# A minibinder against a gammaproteobacterial carrier domain-containing protein

Target sequence: MWCNHVIIKINHREEFMDTLIELLTNTFGIDESEINRYKTLEDMGLDSICIVELQVEIERKFSKKDGSLTLINTDTLDNILMKLDDI

Starting binder: SLNPPGFDEDVMYRFIERFLEERGIDLERMTPEDFRELLRDIIEEYIRVIEEEEEELDEDIYWELMRLALRVLREIKRIYRERRANQ

The predicted pose of the binder on its target:
Amino acid sequence: MWCNHVIIKINHREEFMDTLIELLTNTFGIDESEINRYKTLEDMGLDSICIVELQVEIERKFSKKDGSLTLINTDTLDNILMKLDDI
Amino acid sequence: SLNPPGFDEDVMYRFIERFLEERGIDLERMTPEDFRELLRDIIEEYIRVIEEEEEELDEDIYWELMRLALRVLREIKRIYRERRANQ
Repeated sequence: MWCNHVIIKINHREEFMDTLIELLTNTFGIDESEINRYKTLEDMGLDSICIVELQVEIERKFSKKDGSLTLINTDTLDNILMKLDDI
Repeated sequence: SLNPPGFDEDVMYRFIERFLEERGIDLERMTPEDFRELLRDIIEEYIRVIEEEEEELDEDIYWELMRLALRVLREIKRIYRERRANQ
């Protein structure tokens, strides 16, 4: 019976990744060619204020509670997705 | 048409600049966690000032205040960096 929860997560993971990439390109102006799922936020050139801006926008976009997402400069996109699953 | 009192960027700028000065806060070298706490403290105090004794703020307005405050924090950091570069 746990299979439904796993299947739903798998189906949405790539959609969530696409949304994150769109945020980074459209809202934060990062070149698509510089985005790699294994690059950290620091590697993509995000400073601390930008990281907080990203937190706020992700919380809004994914309907999460204010302050529920904590990002650090060493997070990758995969780390962000895992954090989103936990909150 | 949806610019209630307190959404003026110049008003927010002066508020945040005074907030930082009174507390001796230096935006350089702050972590994302430090900025998130700072943002929360700024918004809580700003709402207290503009609401007086009014009702709890609408969630959409609260969200937009966070965006405005982050934009102002970025501008303050930019100006101070320029001043340092011109010394």

The site centred on a target helix, where nonpolar I49, I51, V52 and V56 lay among charged E53, E57 and R60. Flanking loops supplied D47, D66 and T70 to N73. The 87-residue binder faced this surface mainly with its second and third helices.

All structures and changes in binding were computed, not measured. Each step altered the best design so far, called the template.

## Step 1: P32A/M66Q

Binder P32, in helix 2, touched target S48 and I51, while M66, in helix 3, lay against target D66. The predicted consequence for complex formation was a gain, and this variant became the template. A32 kept the I51 contact, and Q66 met target V56 and hydrogen-bonded to D66. An amide may suit that carboxylate better than methionine, though neither swap was tested alone.

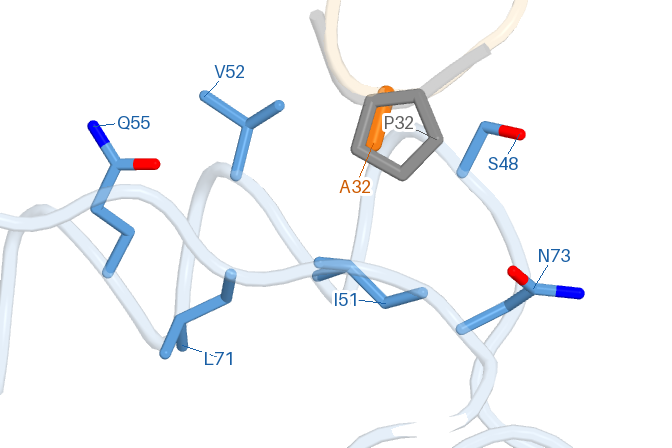
P32A near target S48 and I51, with the old side chain gray, the new one orange and target residues blue. In every panel, a dashed line is a polar contact in that particular model; the discussion ignores those that don't recur across predictions.

## Step 2: A32S/Y62D

A32 rested on target I51, and Y62, in helix 3, touched and hydrogen-bonded to target D66. Predicted binding weakened relative to the template. S32 added a hydrogen bond to the target's L71 backbone, but D62 put a negative charge beside D66, and repulsion plausibly outweighed the new bond.

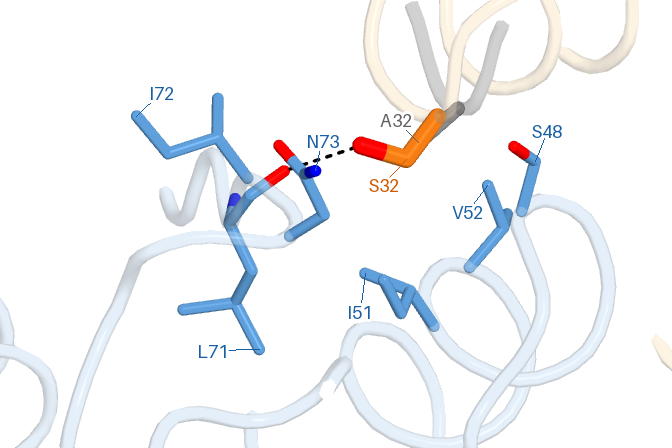
A32S near target S48, I51 and L71.

## Step 3: L70H/R74P

In helix 3, L70 covered target V52 and E53, while R74 touched target I49 and formed a salt bridge with E53. The swaps were predicted to make the design bind far worse. No reliable bound arrangement emerged. Proline probably disturbed the helix as well as removing a charge, and histidine may have been too polar for V52.

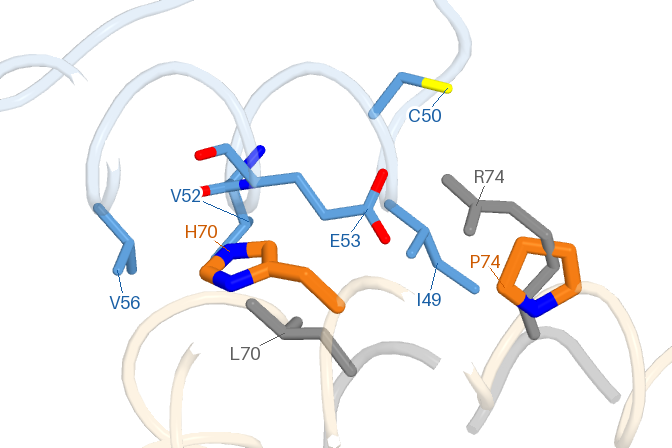
L70H/R74P overlaid on the template's pose, near target I49, V52 and E53.

## Step 4: Q66V/R67A

Q66 contacted target V56 and D66, and its neighbour R67 paired with target E57. The variant's computed affinity sank far below the template's. V66 still touched V56 but offered no hydrogen bond, and A67 made no lasting contact. Binder D60 also lost its salt bridge to target R60. These polar losses probably outweighed binder K77's renewed contacts with target D47 and I49.

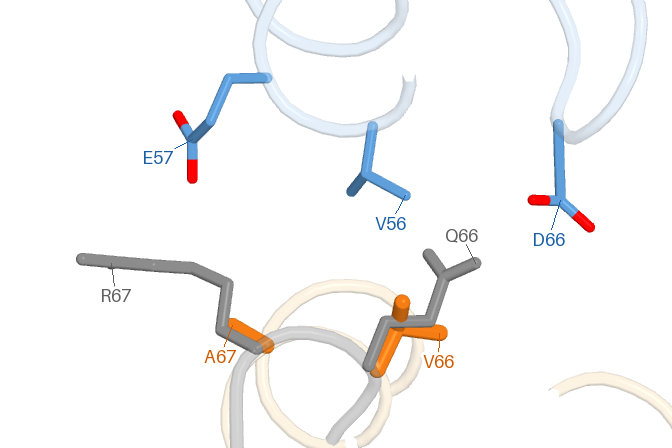
Q66V/R67A near target V56, E57 and D66.

## Step 5: L39I/Y62K

L39, in helix 2, grazed target V52 and V56, and Y62 hydrogen-bonded to target D66. The pair was predicted to be detrimental to binding. I39 brushed only V52, while K62 formed a salt bridge with D66. Complementary charge may not have replaced the tyrosine ring's packing, although the isoleucine could also have contributed.

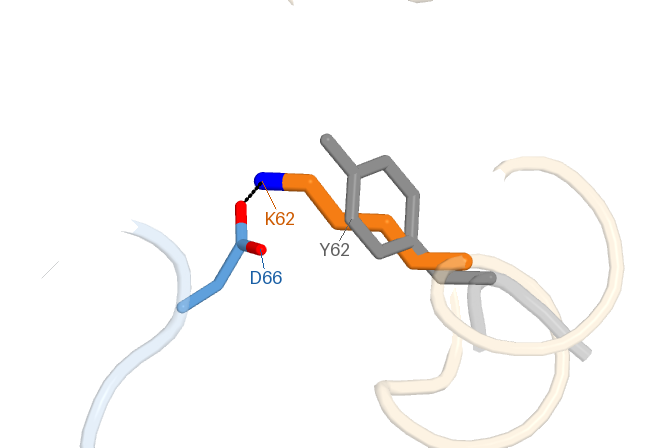
Y62K beside target D66.

## Step 6: L39K/R74Y

L39 lay just within reach of target V52 and V56, and R74 engaged target I49 and E53. The modelled effect on complex formation was a large loss. The binder could not be placed with confidence. Tyrosine could not preserve the salt bridge, and lysine may have brought charge into nonpolar surroundings.

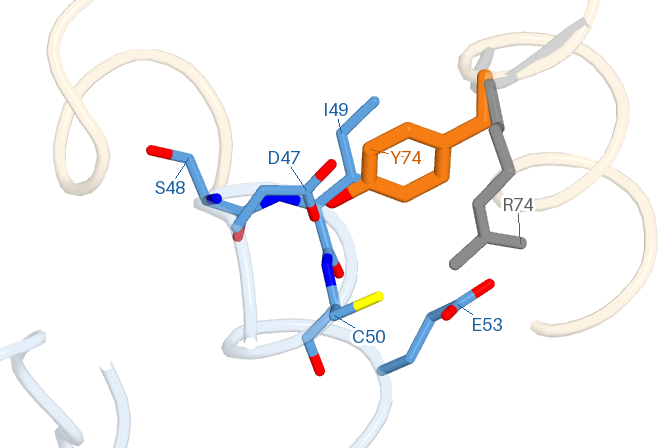
R74Y overlaid on the template's pose, near target D47, I49 and E53.

## Step 7: A32E/D60G

A32 touched target I51, and D60, early in helix 3, paired with target R60. Computed binding was greatly weakened. E32 reached target S48 and the N73 backbone, but G60 scarcely met R60. The missing salt bridge and glycine's tendency to loosen helices were plausible causes.

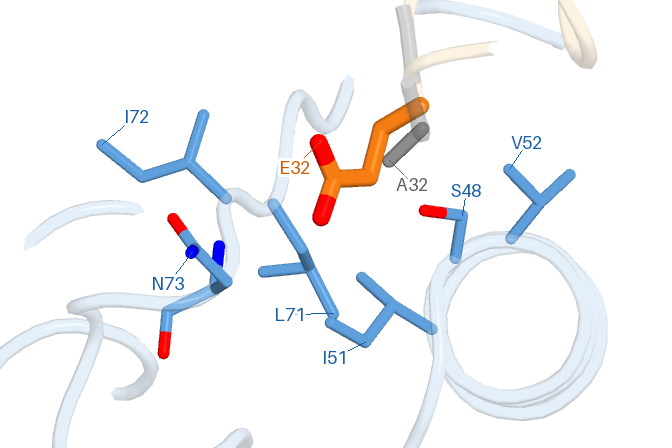
A32E near target S48, I51 and N73.

## Step 8: W63H/R74L

W63, in helix 3, leaned on target R60, while R74 spanned target I49 and E53. In the prediction, these swaps made the design bind much worse. H63 touched target E59 and R60, and L74 retained I49 but lost the E53 salt bridge. Nonpolar contact alone therefore seemed insufficient at position 74, though the smaller ring at 63 may also have mattered.

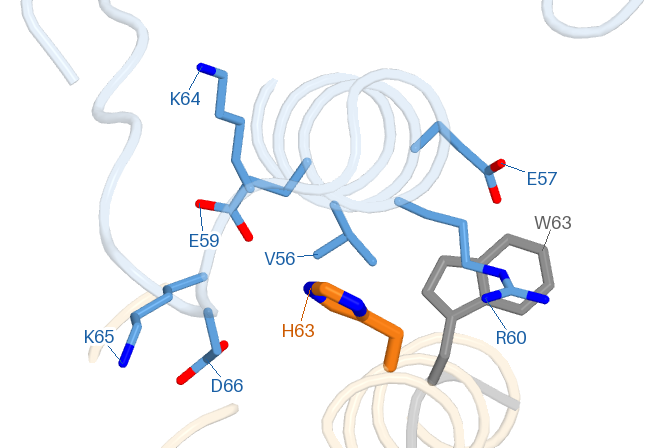
W63H near target E59 and R60.

## Step 9: D60Y/L70Q

D60 formed a salt bridge with target R60, and L70 sat against target V52 and E53. Predicted affinity fell far below the template's. No dependable complex was obtained, so contacts could not explain the result. Losing both a charge pair and a hydrophobic contact was a likely cause.

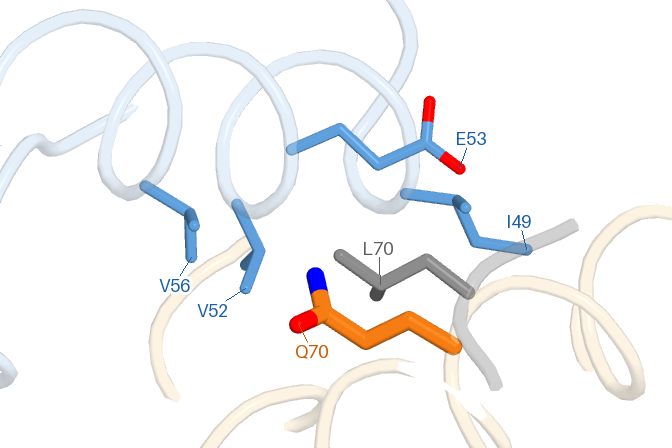
L70Q near target V52, E53 and V56.

## Step 10: D60E/L70Y

Again the swaps replaced D60, partner of target R60, and L70, which covered target V52 and E53. They were expected to be strongly detrimental to binding. The binder's placement was uncertain. Because glutamate conserved the charge, the bulky tyrosine was the likelier cause, although it was not isolated.

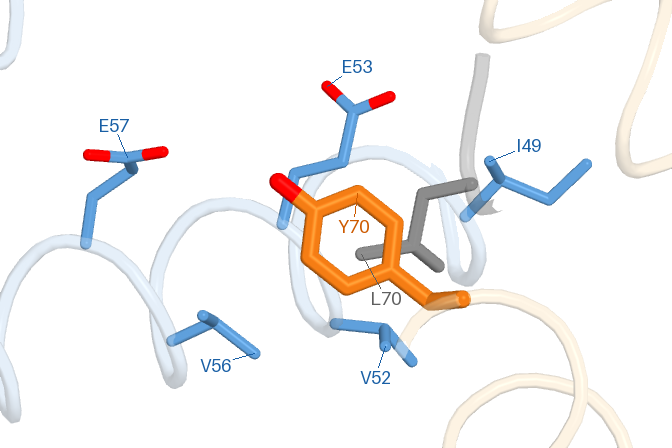
L70Y near target V52, E53 and V56.

## Step 11: R36A/E75M

R36, in helix 2, lay along target Q55 and T70, whereas E75, in helix 3, had no persistent target contact. The predicted result for complex formation was a large loss. A36 touched target V52 and the binder shifted, losing the D60 salt bridge and the packing of Y62 and W63. Shortening residue 36 may have removed a support, though an indirect effect of M75 remained possible.

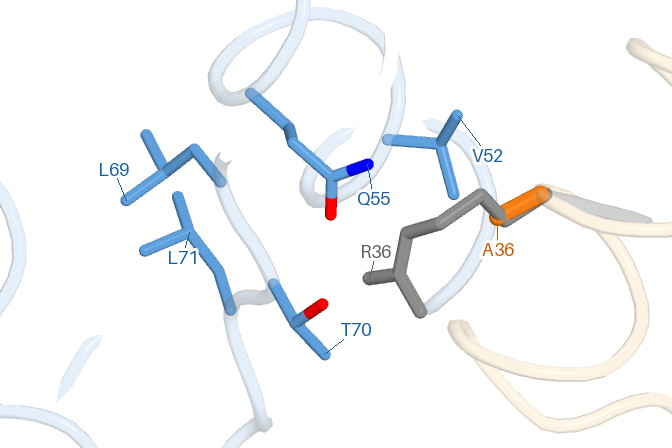
R36A near target V52, Q55 and T70.

## Step 12: A32L/R36F

A32 met target I51, and R36 met target Q55 and T70. Modelled binding weakened sharply against the template. No convincing docked structure resulted. Two bulky hydrophobic groups perhaps fitted poorly along this partly polar edge of the site.

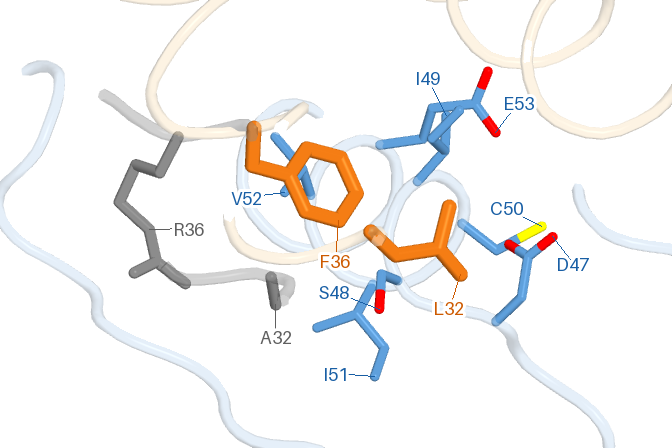
A32L/R36F overlaid on the template's pose, near target S48, I51 and V52.

## Step 13: R36N/W63Y

R36 rested against target Q55 and T70, and W63 against target R60. The swaps were predicted to make the design bind better, and it became the new template. N36 hydrogen-bonded to Q55. Y63 lay across target V56, E57 and R60 and hydrogen-bonded to E57.

Elsewhere, the binder's A32 backbone gained hydrogen bonds to target S48 and N73, while Q66 lost its bond to target D66. Tyrosine apparently combined ring packing with a useful hydroxyl, and asparagine may have let helix 2 settle closer, but their contributions could not be separated.

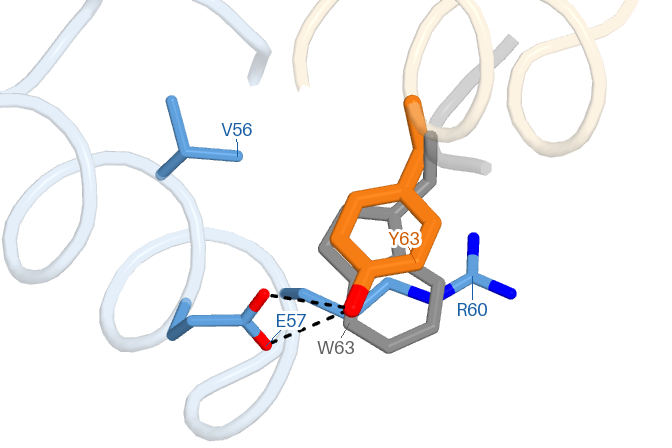
W63Y near target V56, E57 and R60.

## Step 14: A32Q/Q66H

A32 nestled against target S48 and I51, with backbone bonds to S48 and N73, and Q66 touched target V56. Computed affinity dropped far below that of the new template. H66 kept V56, while Q32 reached target I72 but lost the N73 bond. Binder M30, N36 and R67 also lost their polar links to target S48, Q55 and E57, respectively. A longer residue 32 may have displaced its neighbours, though histidine could have shared the blame.

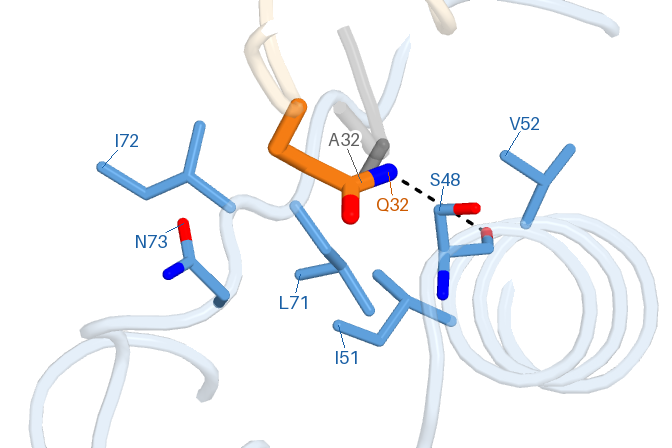
A32Q near target S48, I51, I72 and N73.

## Step 15: Y63R/L70I

Y63 spanned target V56, E57 and R60, and L70 covered target V52 and E53. Relative to the template, the pair was predicted to harm binding. R63 turned to target E59, K64 and D66, and I70 lost V52. Binder R67 now lay near the like-charged target R60, and R74 no longer packed against target I49. New polar contacts seemingly did not repay the lost nonpolar packing.

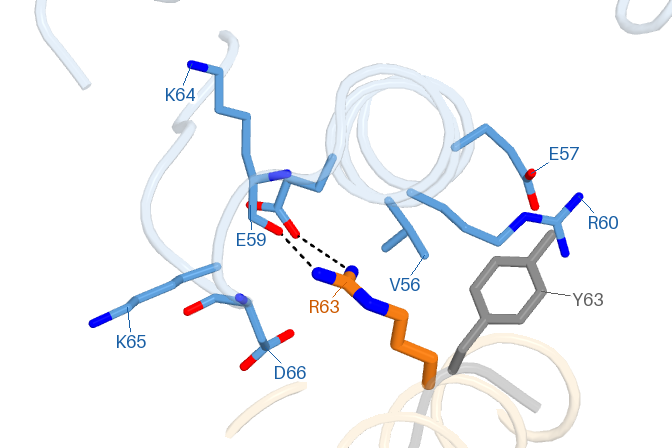
Y63R near target E59, K64 and D66.

## Step 16: N36V/L70N

N36 hydrogen-bonded to target Q55, and L70 rested on target V52 and E53. The computed consequence for complex formation was a large loss. No bound geometry could be trusted. Valine's side chain could not hydrogen-bond, and asparagine was probably too short and polar to stand in for leucine.

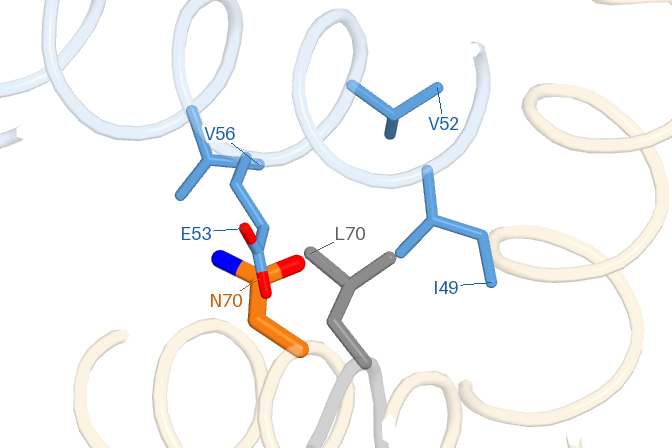
L70N overlaid on the template's pose, near target V52 and E53.

## The final design: P32A/R36N/W63Y/M66Q

The best design came from step 13 and retained the swaps of step 1. It was predicted to bind far better than the starting binder, with a confidently modelled interface.

Final binder: SLNPPGFDEDVMYRFIERFLEERGIDLERMTAEDFNELLRDIIEEYIRVIEEEEEELDEDIYYELQRLALRVLREIKRIYRERRANQ

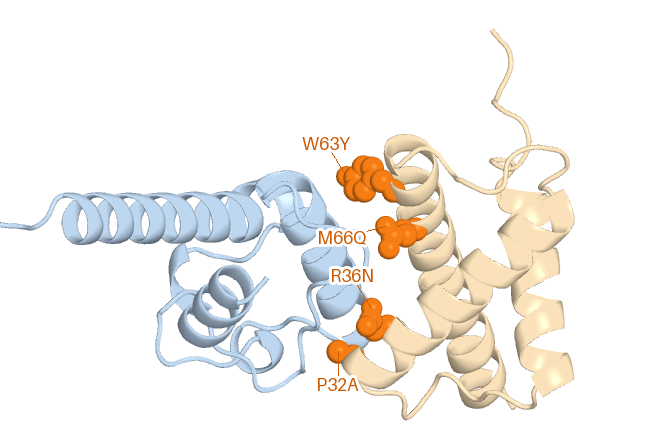
The final complex, with the target pale blue, the binder pale orange and the side chains changed by P32A/R36N/W63Y/M66Q as orange spheres.

## What the target wanted

Because swaps came in pairs, preferences at single positions remained inferences. At the centre, the predictions favoured leucine at binder position 70, over target V52. Every variant replacing it fared worse, and only the one with isoleucine kept a credible pose. Tyrosine suited position 63, across target V56, E57 and R60, with glutamine at 66 beside V56 and tyrosine at 62 against target D66.

Around this patch, the predictions favoured complementary charges: binder D60 for target R60, R67 for target E57, and R74 for target D47 and E53. On helix 2, they favoured a small alanine at 32 and a hydrogen-bonding asparagine at 36, while the unaltered F35 covered target S48 and I49.

The features to avoid, as predicted, were bulk at 32, nonpolar residues at 36, negative charge at 62, polar or aromatic residues at 70, removal of the salt bridges, and proline or glycine within helix 3.